Designing a nanobody against a Reichenbachiella endonuclease

A histidine ends the target's chain, at the rim of a site where helix and strand present a hydrophobic patch. The target is an endonuclease from Reichenbachiella sp. 5M10, or possibly one domain of it.

Target sequence: MTLGYRILARNYRYKRAEIDMIVSTEDLLLFVEVKYRKSERYGHPEAFVSPNQQSLILSAAAHYLEETRWPKAIRFDVFSVNAENKITHFEDAFH

Starting nanobody: DVQLQASGGGSVQAGGSLRLSCVASQNIYNFYILGWYRQVPGSQRERVALILAGKTTYAGSVEGRFTISRDNAKNSIYLQMNNLKPEDSAVYYCRAWGRSAYWGQGTQVTVSS

Backbone model:
């Protein structure tokens, strides 16, 4: 909400997968993973989300898209939160 | 307005094969989610097969008989359908989600016993 996004779901579950947040603008639907870290040495998004977890998240996202019939673009983002509650936003993290 | 146009449908005897294709009207790269869906009149569309970041999944009713694939150079996705059954008769649609969402008209598949 606070970054110009509308929050559509939290902790969305499908089978064995969970998406931490689903948010949108008028033209973009975002599937968001939130990761908490104490180390800042791993800055790349692929270090936060394993290939298996990505596959599960994509499966849950497909289910959400089918249910809502979302007609526009999508993106998968990661929010990294450090011990001081500082947020780093990694856009398009699954690419 | 980018669309996917499904083609390759037709009539076939049970046990036969068909290969469906969808070609995007613009160059497309790096889809997150690619899929084939089908619909019988009076029913909701049902998922047939998906590609999710290079992994494939299938509806139980088509597993072992259908294969989904993609060719990024041709902006195309495909569905190879083998050992077709009358219950596979439907209009088949393709869909893609990524930096754009693509959806279009389907192609009729009719399987006679």
């Amino acid at each position: 909400m606070t970054l110009g996004y509308r929050i559509l779901a939290r902790n969305y579950r499908y089978k064995r997968a969970e998406i931490d947040m689903i948010v949108s603008t008028e033209d973009l639907l975002l599937f968001v993973e939130v990761k908490y870290r104490k180390s800042e040495r791993y800055g790349h998004p692929e270090a936060f989300v394993s290939p298996n977890q990505q596959s599960l998240i994509l499966s849950a996202a497909a289910h959400y898209l089918e249910e809502t019939r979302w007609p526009k673009a999508i993106r998968f983002d990661v929010f990294s939160v450090n011990a001081e509650n500082k947020i780093t936003h990694f856009e398009d993290a699954f690419h | 307005d980018v669309q996917l146009q499904a083609s390759g449908g037709g009539s076939v005897q049970a046990g036969g094969s068909l290969r469906l294709s969808c070609v995007a009207s613009q160059n497309i790269y790096n889809f997150y989610i690619l899929g084939w869906y089908r619909q019988v009149p009076g029913s909701q569309r049902e998922r047939v097969a998906l590609i999710l970041a290079g992994k494939t999944t299938y509806a139980g009713s088509v597993e072992g008989r259908f294969t989904i694939s993609r060719d990024n150079a041709k902006n195309s996705i495909y569905l190879q359908m083998n050992n077709l059954k009358p219950e596979d008769s439907a209009v088949y649609y393709c869909r893609a989600w990524g930096r754009s969402a693509y959806w279009g008209q389907g192609t009729q598949v009719t399987v006679s016993s």

Every structure and outcome here comes from computation, not experiment. Numbering runs sequentially along each chain, with no antibody scheme, and replacements are always in the binder.

At the start, binder Tyr32 in CDR1 lies against target Leu58, Ile74, Phe76, Phe94 and His95 and hydrogen-bonds to Asp92. Binder Leu52 in CDR2 rests on target Leu58 and Ser59, while CDR3 runs alongside the target strand carrying Ile74.

1. How would you rate Asn30→Leu + Ala53→Tyr + Arg95→Met + Ser100→Val? Asn30 has no stable partner, Ala53 and Ser100 graze target Leu58 and Ala73, and Arg95 hydrogen-bonds to target Trp70's backbone. Very harmful, by prediction. No reliable pose emerges; crowding by the tyrosine is one possible cause among several.

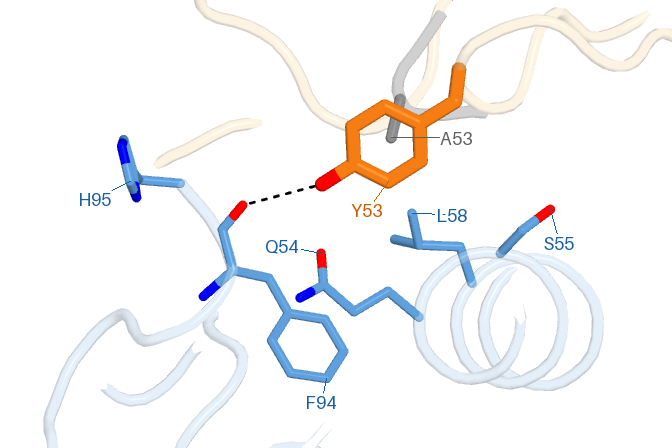
Ala53→Tyr, with the old side chain gray, the new one orange, and target Gln54, Leu58, Phe94 and His95 blue. Here and below, any dashes link polar atoms that lie close in one sampled model; the text counts only contacts that most of the models share.

2. Would you expect Tyr32→Ile + Leu52→Met + Ala53→Leu + Gly54→Thr to help? Tyr32, Leu52 and Ala53 all reach target Leu58, while Gly54 holds nothing. No, it is predicted to hinder engagement severely. The binder cannot be placed with confidence, so contacts cannot tell us why.

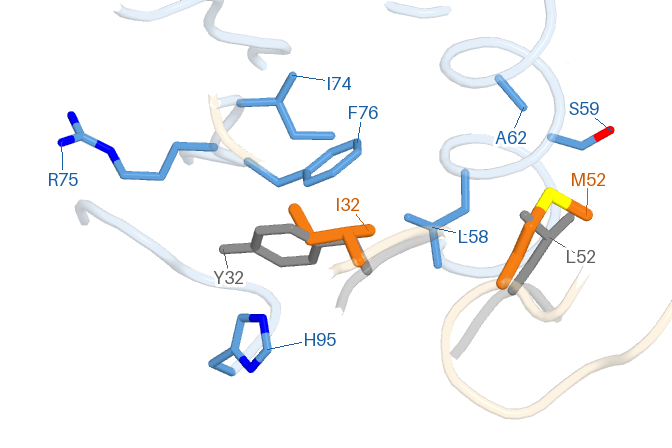
Tyr32→Ile + Leu52→Met, overlaid on the earlier pose, near target Leu58, Ile74 and Phe76.

3. Is Tyr32→Leu + Leu52→Phe worth pursuing, taking a ring off the target's hydrophobic patch and putting one by its Ser59? No, its computed binding is far worse. The pose is uncertain, but leucine cannot hydrogen-bond to target Asp92, and phenylalanine may not compensate.

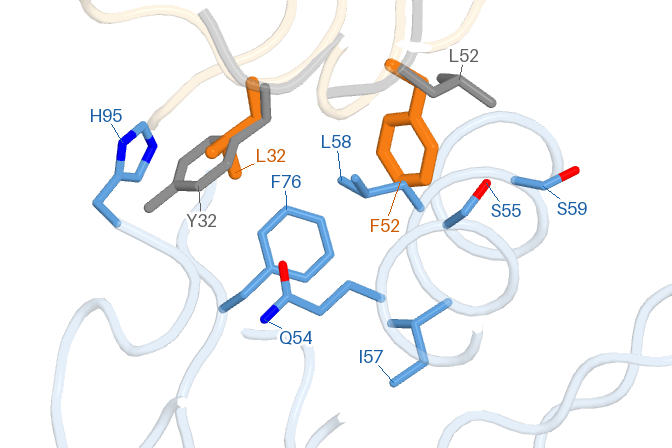
Tyr32→Leu + Leu52→Phe, overlaid on the earlier pose, near target Leu58, Ser59 and Phe76.

4. Is it true that Asn30→Ser + Ile33→Val + Gly98→Ser + Ala101→Ile would impair recognition? Ile33 touches target Ala61 and Ala62, Gly98 pairs backbones with target Ile74, and Ala101 meets target Pro71 and Lys72. True, modelled recognition suffers greatly, leaving no dependable pose. A side chain at 98 might disturb the backbone pairing, though nothing isolates it.

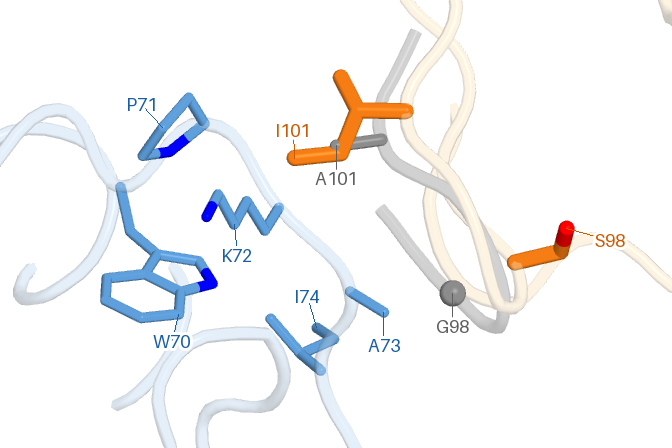
Gly98→Ser + Ala101→Ile beside target Trp70 through Ile74.

5. Is Ala53→Gly + Thr56→Ile predicted to bind less or more avidly than the running best? Ala53 only brushes target Leu58, and Thr56 has no lasting contact. More avidly, by prediction, so this variant becomes the running best. Contacts at both positions are unchanged and do not explain the gain; perhaps CDR2 takes its bound shape more easily.

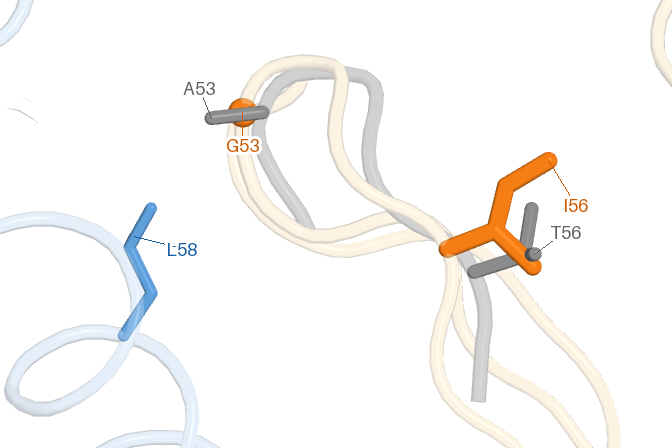
Ala53→Gly + Thr56→Ile with target Leu58.

6. Is Leu52→Ala + Arg95→Pro an upgrade or a downgrade? Leu52 now leans on target Ser59, and Arg95 has no steady partner. A large predicted downgrade. Ala52 reaches target Leu58 and Pro95 holds nothing, so the trouble may be internal: proline lacks the backbone NH that a strand usually needs.

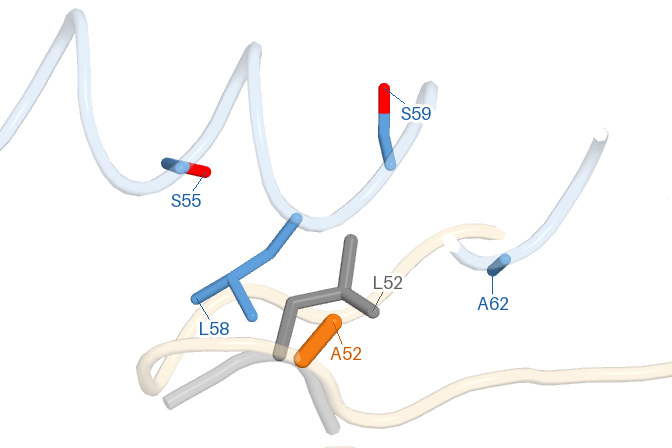
Leu52→Ala near target Ser55, Leu58, Ser59 and Ala62.

7. How would you rate Tyr32→Ile + Leu52→Tyr, now that Tyr32 adds target Arg75 to its original partners? Most likely neutral in the model, so the running best stays. Ile32 keeps target Ile74, Phe76 and His95 but loses the Asp92 bond, while Tyr52 spreads over target Leu58, Ser59 and Ala62. That wider packing, with new framework contacts to target Arg69, may offset the losses.

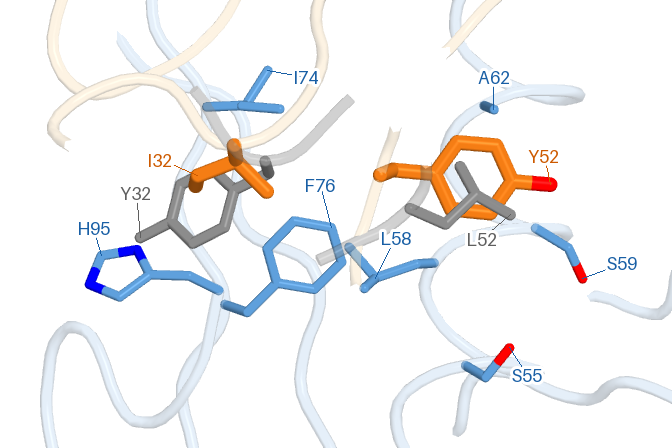
Tyr32→Ile + Leu52→Tyr near target Leu58, Ala62, Ile74 and Phe76.

8. Should Tyr32→Leu + Leu52→Phe + Gly53→Ser + Ser100→Asn help engagement? Besides the patch and helix contacts of Tyr32 and Leu52, it alters residues that skim target Leu58 and Ala73. No, engagement is expected to fall sharply. No trustworthy pose results; the leucine and phenylalanine pair from variant 3 could be enough to explain it.

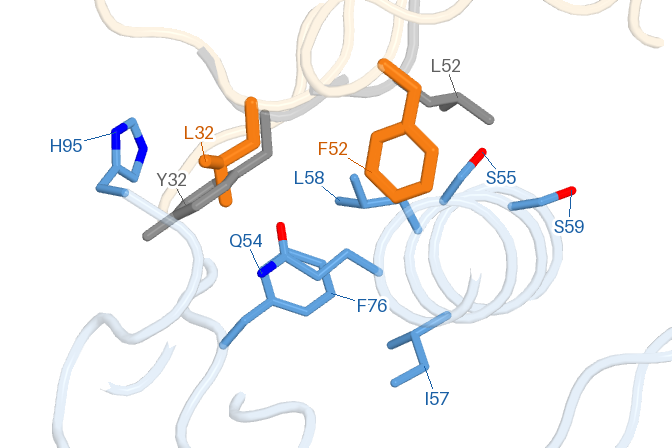
Tyr32→Leu + Leu52→Phe, superimposed on the earlier pose, with target Leu58, Phe76 and His95.

9. Is Tyr32→Arg + Leu52→Phe + Trp97→Lys + Ala101→Gln worth pursuing? Trp97 covers target Leu65 and Ile74 and bonds to the Trp70 backbone, while Ala101 touches target Lys72. No, it is predicted to bind far worse. Its placement is unresolved, but bringing positive charges onto hydrophobic surface near target Lys72 and Arg75 is plausibly costly.

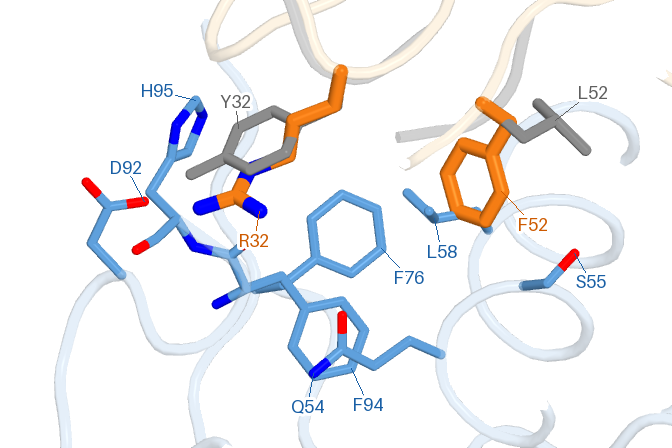
Tyr32→Arg + Leu52→Phe, overlaid on the earlier pose, with target Leu58, Phe76 and Asp92.

10. Would Tyr32→Leu + Leu52→Phe impair recognition in the present running best, where Tyr32 bonds to target Asp92 and Leu52 meets target Ser59? It would, and heavily, the model says. Again no clear pose forms, so binder Gly53 and Ile56 apparently cannot rescue this pair.

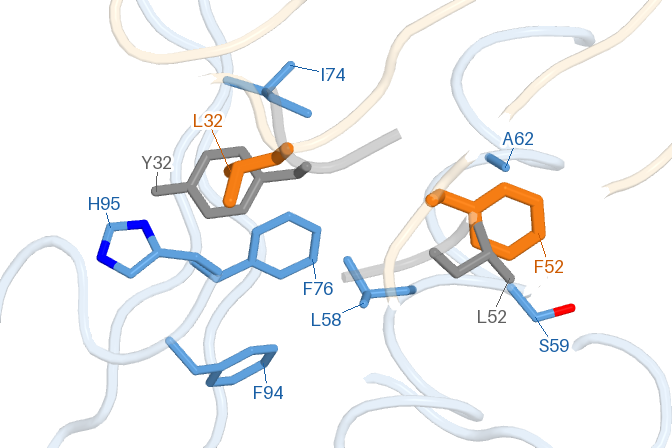
Tyr32→Leu + Leu52→Phe among target Leu58, Ser59, Ile74 and Phe94.

11. Is Tyr32→Trp + Leu52→Gln expected to bind less or more avidly, with a larger ring at the target's patch and an amide by its Ser59? Much less avidly, as computed. With no firm pose, we can only suspect that tryptophan fits poorly or that glutamine suits the helix badly.

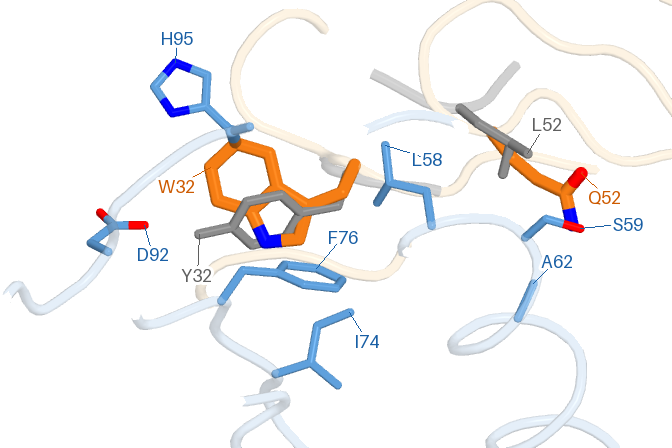
Tyr32→Trp + Leu52→Gln near target Leu58, Ser59, Phe76 and Asp92.

12. Is Tyr32→Asp + Leu52→Gln an upgrade or a downgrade, given that Tyr32 spans the target's patch to reach Asp92? A steep predicted downgrade, with no convincing pose. The two aspartates may repel, although Gln52, shared with variant 11, is also a suspect.

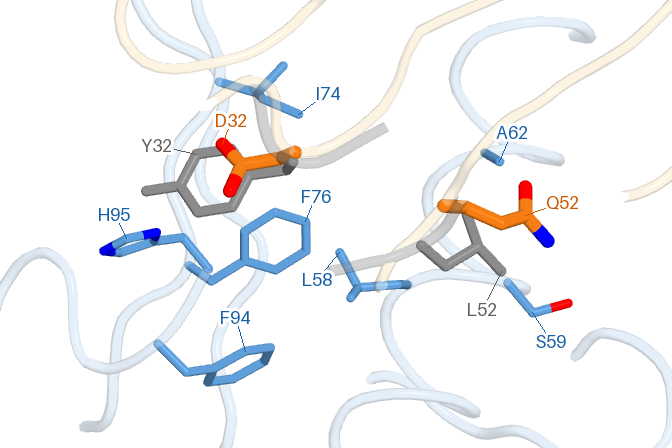
Tyr32→Asp + Leu52→Gln near target Leu58, Ile74, Phe76 and His95.

13. How would you rate Tyr32→Gln + Leu52→Gln + Trp97→Ile + Arg99→Ile? Trp97 sits on target Leu65 and Ile74, and Arg99 forms a salt bridge with target Asp92. Very harmful, according to the prediction. The pose is undetermined; losing both the ring and the salt bridge may matter, but no single replacement can be blamed.

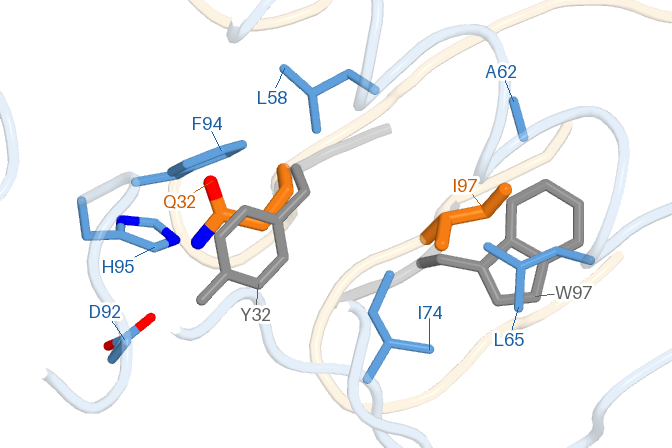
Tyr32→Gln + Trp97→Ile, superimposed on the earlier pose, with target Leu65, Ile74 and Asp92.

14. Would you expect Tyr32→Asn + Leu52→Tyr + Arg95→Val + Arg99→Lys to help, when both Tyr32 and Arg99 hold target Asp92? No, modelled engagement is far poorer. Lys99 keeps the salt bridge and Tyr52 packs as in variant 7, but Asn32 reaches only target Ile74 and Phe76. The short amide, or some internal role of binder Arg95, may be responsible.

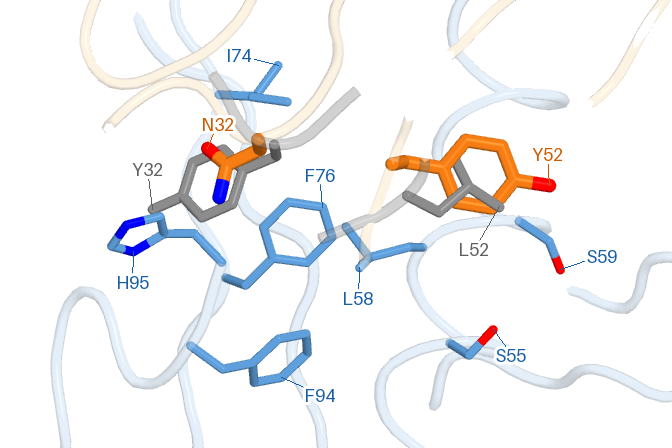
Tyr32→Asn + Leu52→Tyr near target Leu58, Ser59, Ile74 and Phe76.

15. Is Tyr32→Thr + Ile33→Phe + Trp97→Ser + Ala101→Ile worth pursuing? Between them, the old residues cover the target's patch and its Ala62, Leu65 and Lys72. No, predicted binding is much worse. The binder adopts another pose, with Phe33 on target Ile74 and Phe76, Ser97 and Ile101 at target His95, and Thr32 scarcely engaged. Removing two large rings together may let it slide.

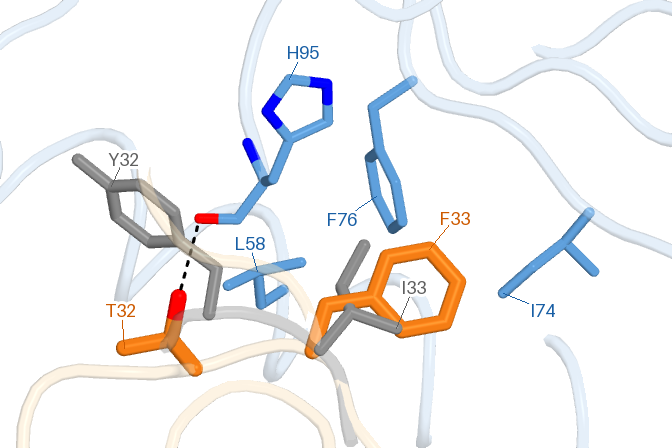
Tyr32→Thr + Ile33→Phe, with the old binder overlaid on the new pose, near target Leu58, Ile74 and Phe76.

16. Is it true that Tyr29→Ser + Gly54→Asp + Lys55→Gly + Ser100→Gly would impair recognition? Tyr29 and Gly54 lack stable partners, Lys55 rests on target Ser55, and Ser100 grazes target Ala73. Not true; predicted recognition improves, giving a new running best. The backbones of binder Gly55 and Leu52 now hydrogen-bond to target Ser55, while the other new residues touch only lightly. Better seating of CDR2 may outweigh binder Trp97's lost hydrogen bond.

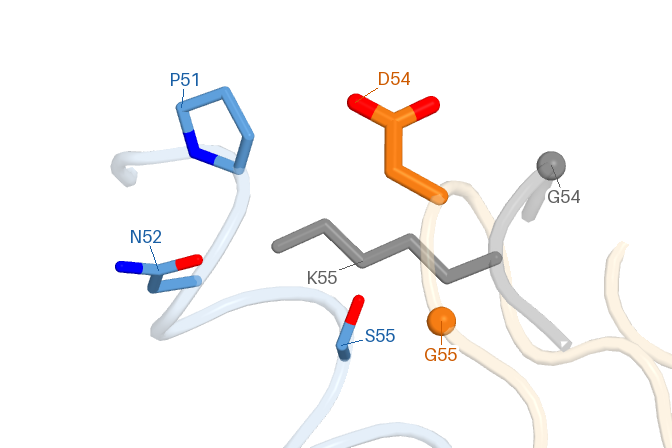
Gly54→Asp + Lys55→Gly beside target Pro51, Asn52 and Ser55.

17. Is Tyr32→Gln + Leu52→Ser + Thr57→Asp + Ala101→Ser predicted to bind less or more avidly? Tyr32 still bonds to target Asp92, Leu52 lies on target Leu58 and Ser59, Thr57 is unengaged, and Ala101 meets target Pro71. More avidly, as modelled, and all four replacements carry forward. Gln32 retains the Asp92 bond and contact with target Ile74, Arg75 and His95, while Ser52 stays on target Leu58. Asp57 hydrogen-bonds to target Ser59, and Ser101 pairs backbones with target Pro71. Glutamine seems able to take over tyrosine's polar role here, though the credit belongs to the set.

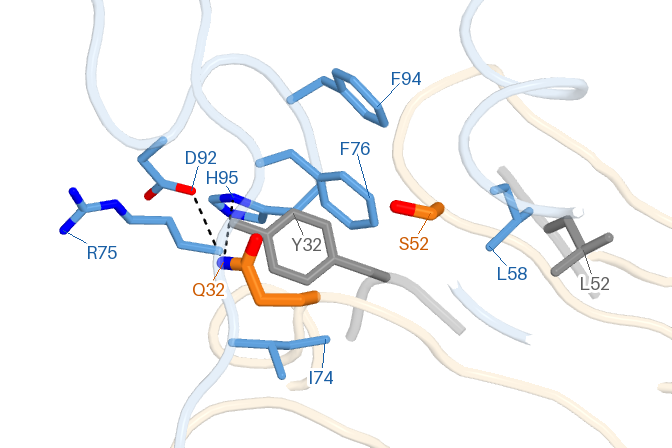
Tyr32→Gln + Leu52→Ser with target Leu58, Ile74, Arg75, Asp92 and His95.

18. Is Ile33→Phe + Asp54→Ser an upgrade or a downgrade? Ile33 now nestles against target Leu58, Ile74 and Phe76, and Asp54 contacts target Pro51 and Gln54. A predicted downgrade. Phe33 additionally reaches target Ala62 and Leu65, and Ser54 adds a bond to target Gln54, but binder Ser29 and Gln32 lose their hold on target His95. The larger ring may nudge CDR1 away from it.

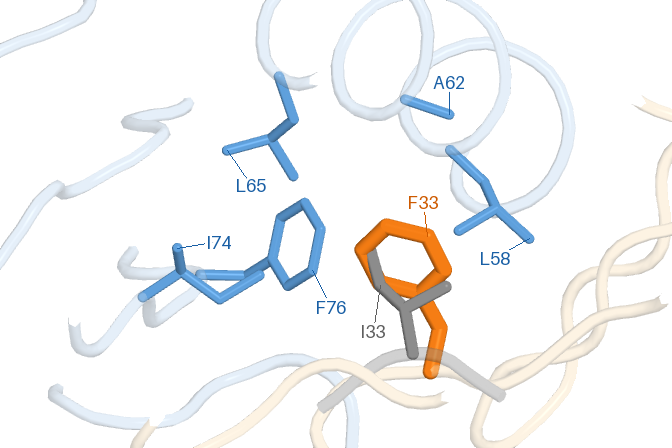
Ile33→Phe among target Leu58, Ala62, Leu65, Ile74 and Phe76.

The best design overall is variant 17, which also carries the replacements of variants 5 and 16. It is predicted to bind far better than the start, with a confidently modelled interface.

Final sequence: DVQLQASGGGSVQAGGSLRLSCVASQNISNFQILGWYRQVPGSQRERVALISGDGIDYAGSVEGRFTISRDNAKNSIYLQMNNLKPEDSAVYYCRAWGRGSYWGQGTQVTVSS

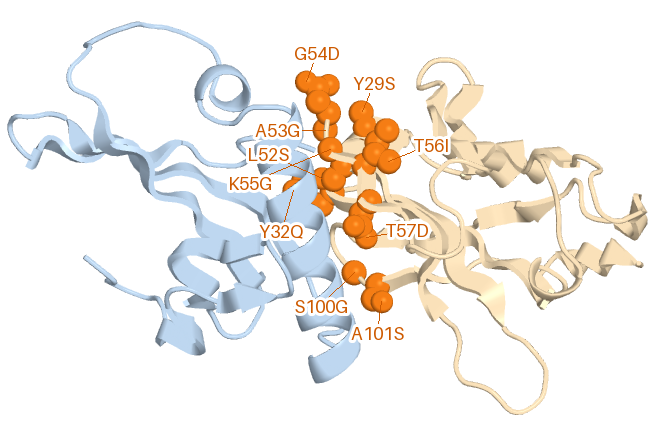
The whole final complex, with the target pale blue, the binder pale orange and side chains that differ from the start as orange spheres.

What does this target want? The predictions favor a hydrophobic center, with binder Ile33 on target Leu58, Ile74 and Phe76, and binder Trp97 on target Leu65 and Ile74. At binder position 32 they favor an uncharged side chain that reaches target Asp92, such as tyrosine or glutamine, although isoleucine is tolerated alongside Tyr52.

Around that center they favor polar contacts. A CDR2 with small residues at 52, 53 and 55 lies along the target's helix, with binder Asp57 bonding to target Ser59. Binder Gly98, Arg99 and Ser101 pair backbones with target Ile74, Ala73 and Pro71, and binder Ser29 and Gly53 hold target His95. Framework Tyr37 and Arg47, never varied, engage target Glu66.

The predictions disfavor binder Leu32 paired with Phe52. Less certainly, because the replacements come in groups, they also disfavor a charge at 32, phenylalanine at 33, glutamine at 52, and giving up binder Arg95, Trp97 or Gly98.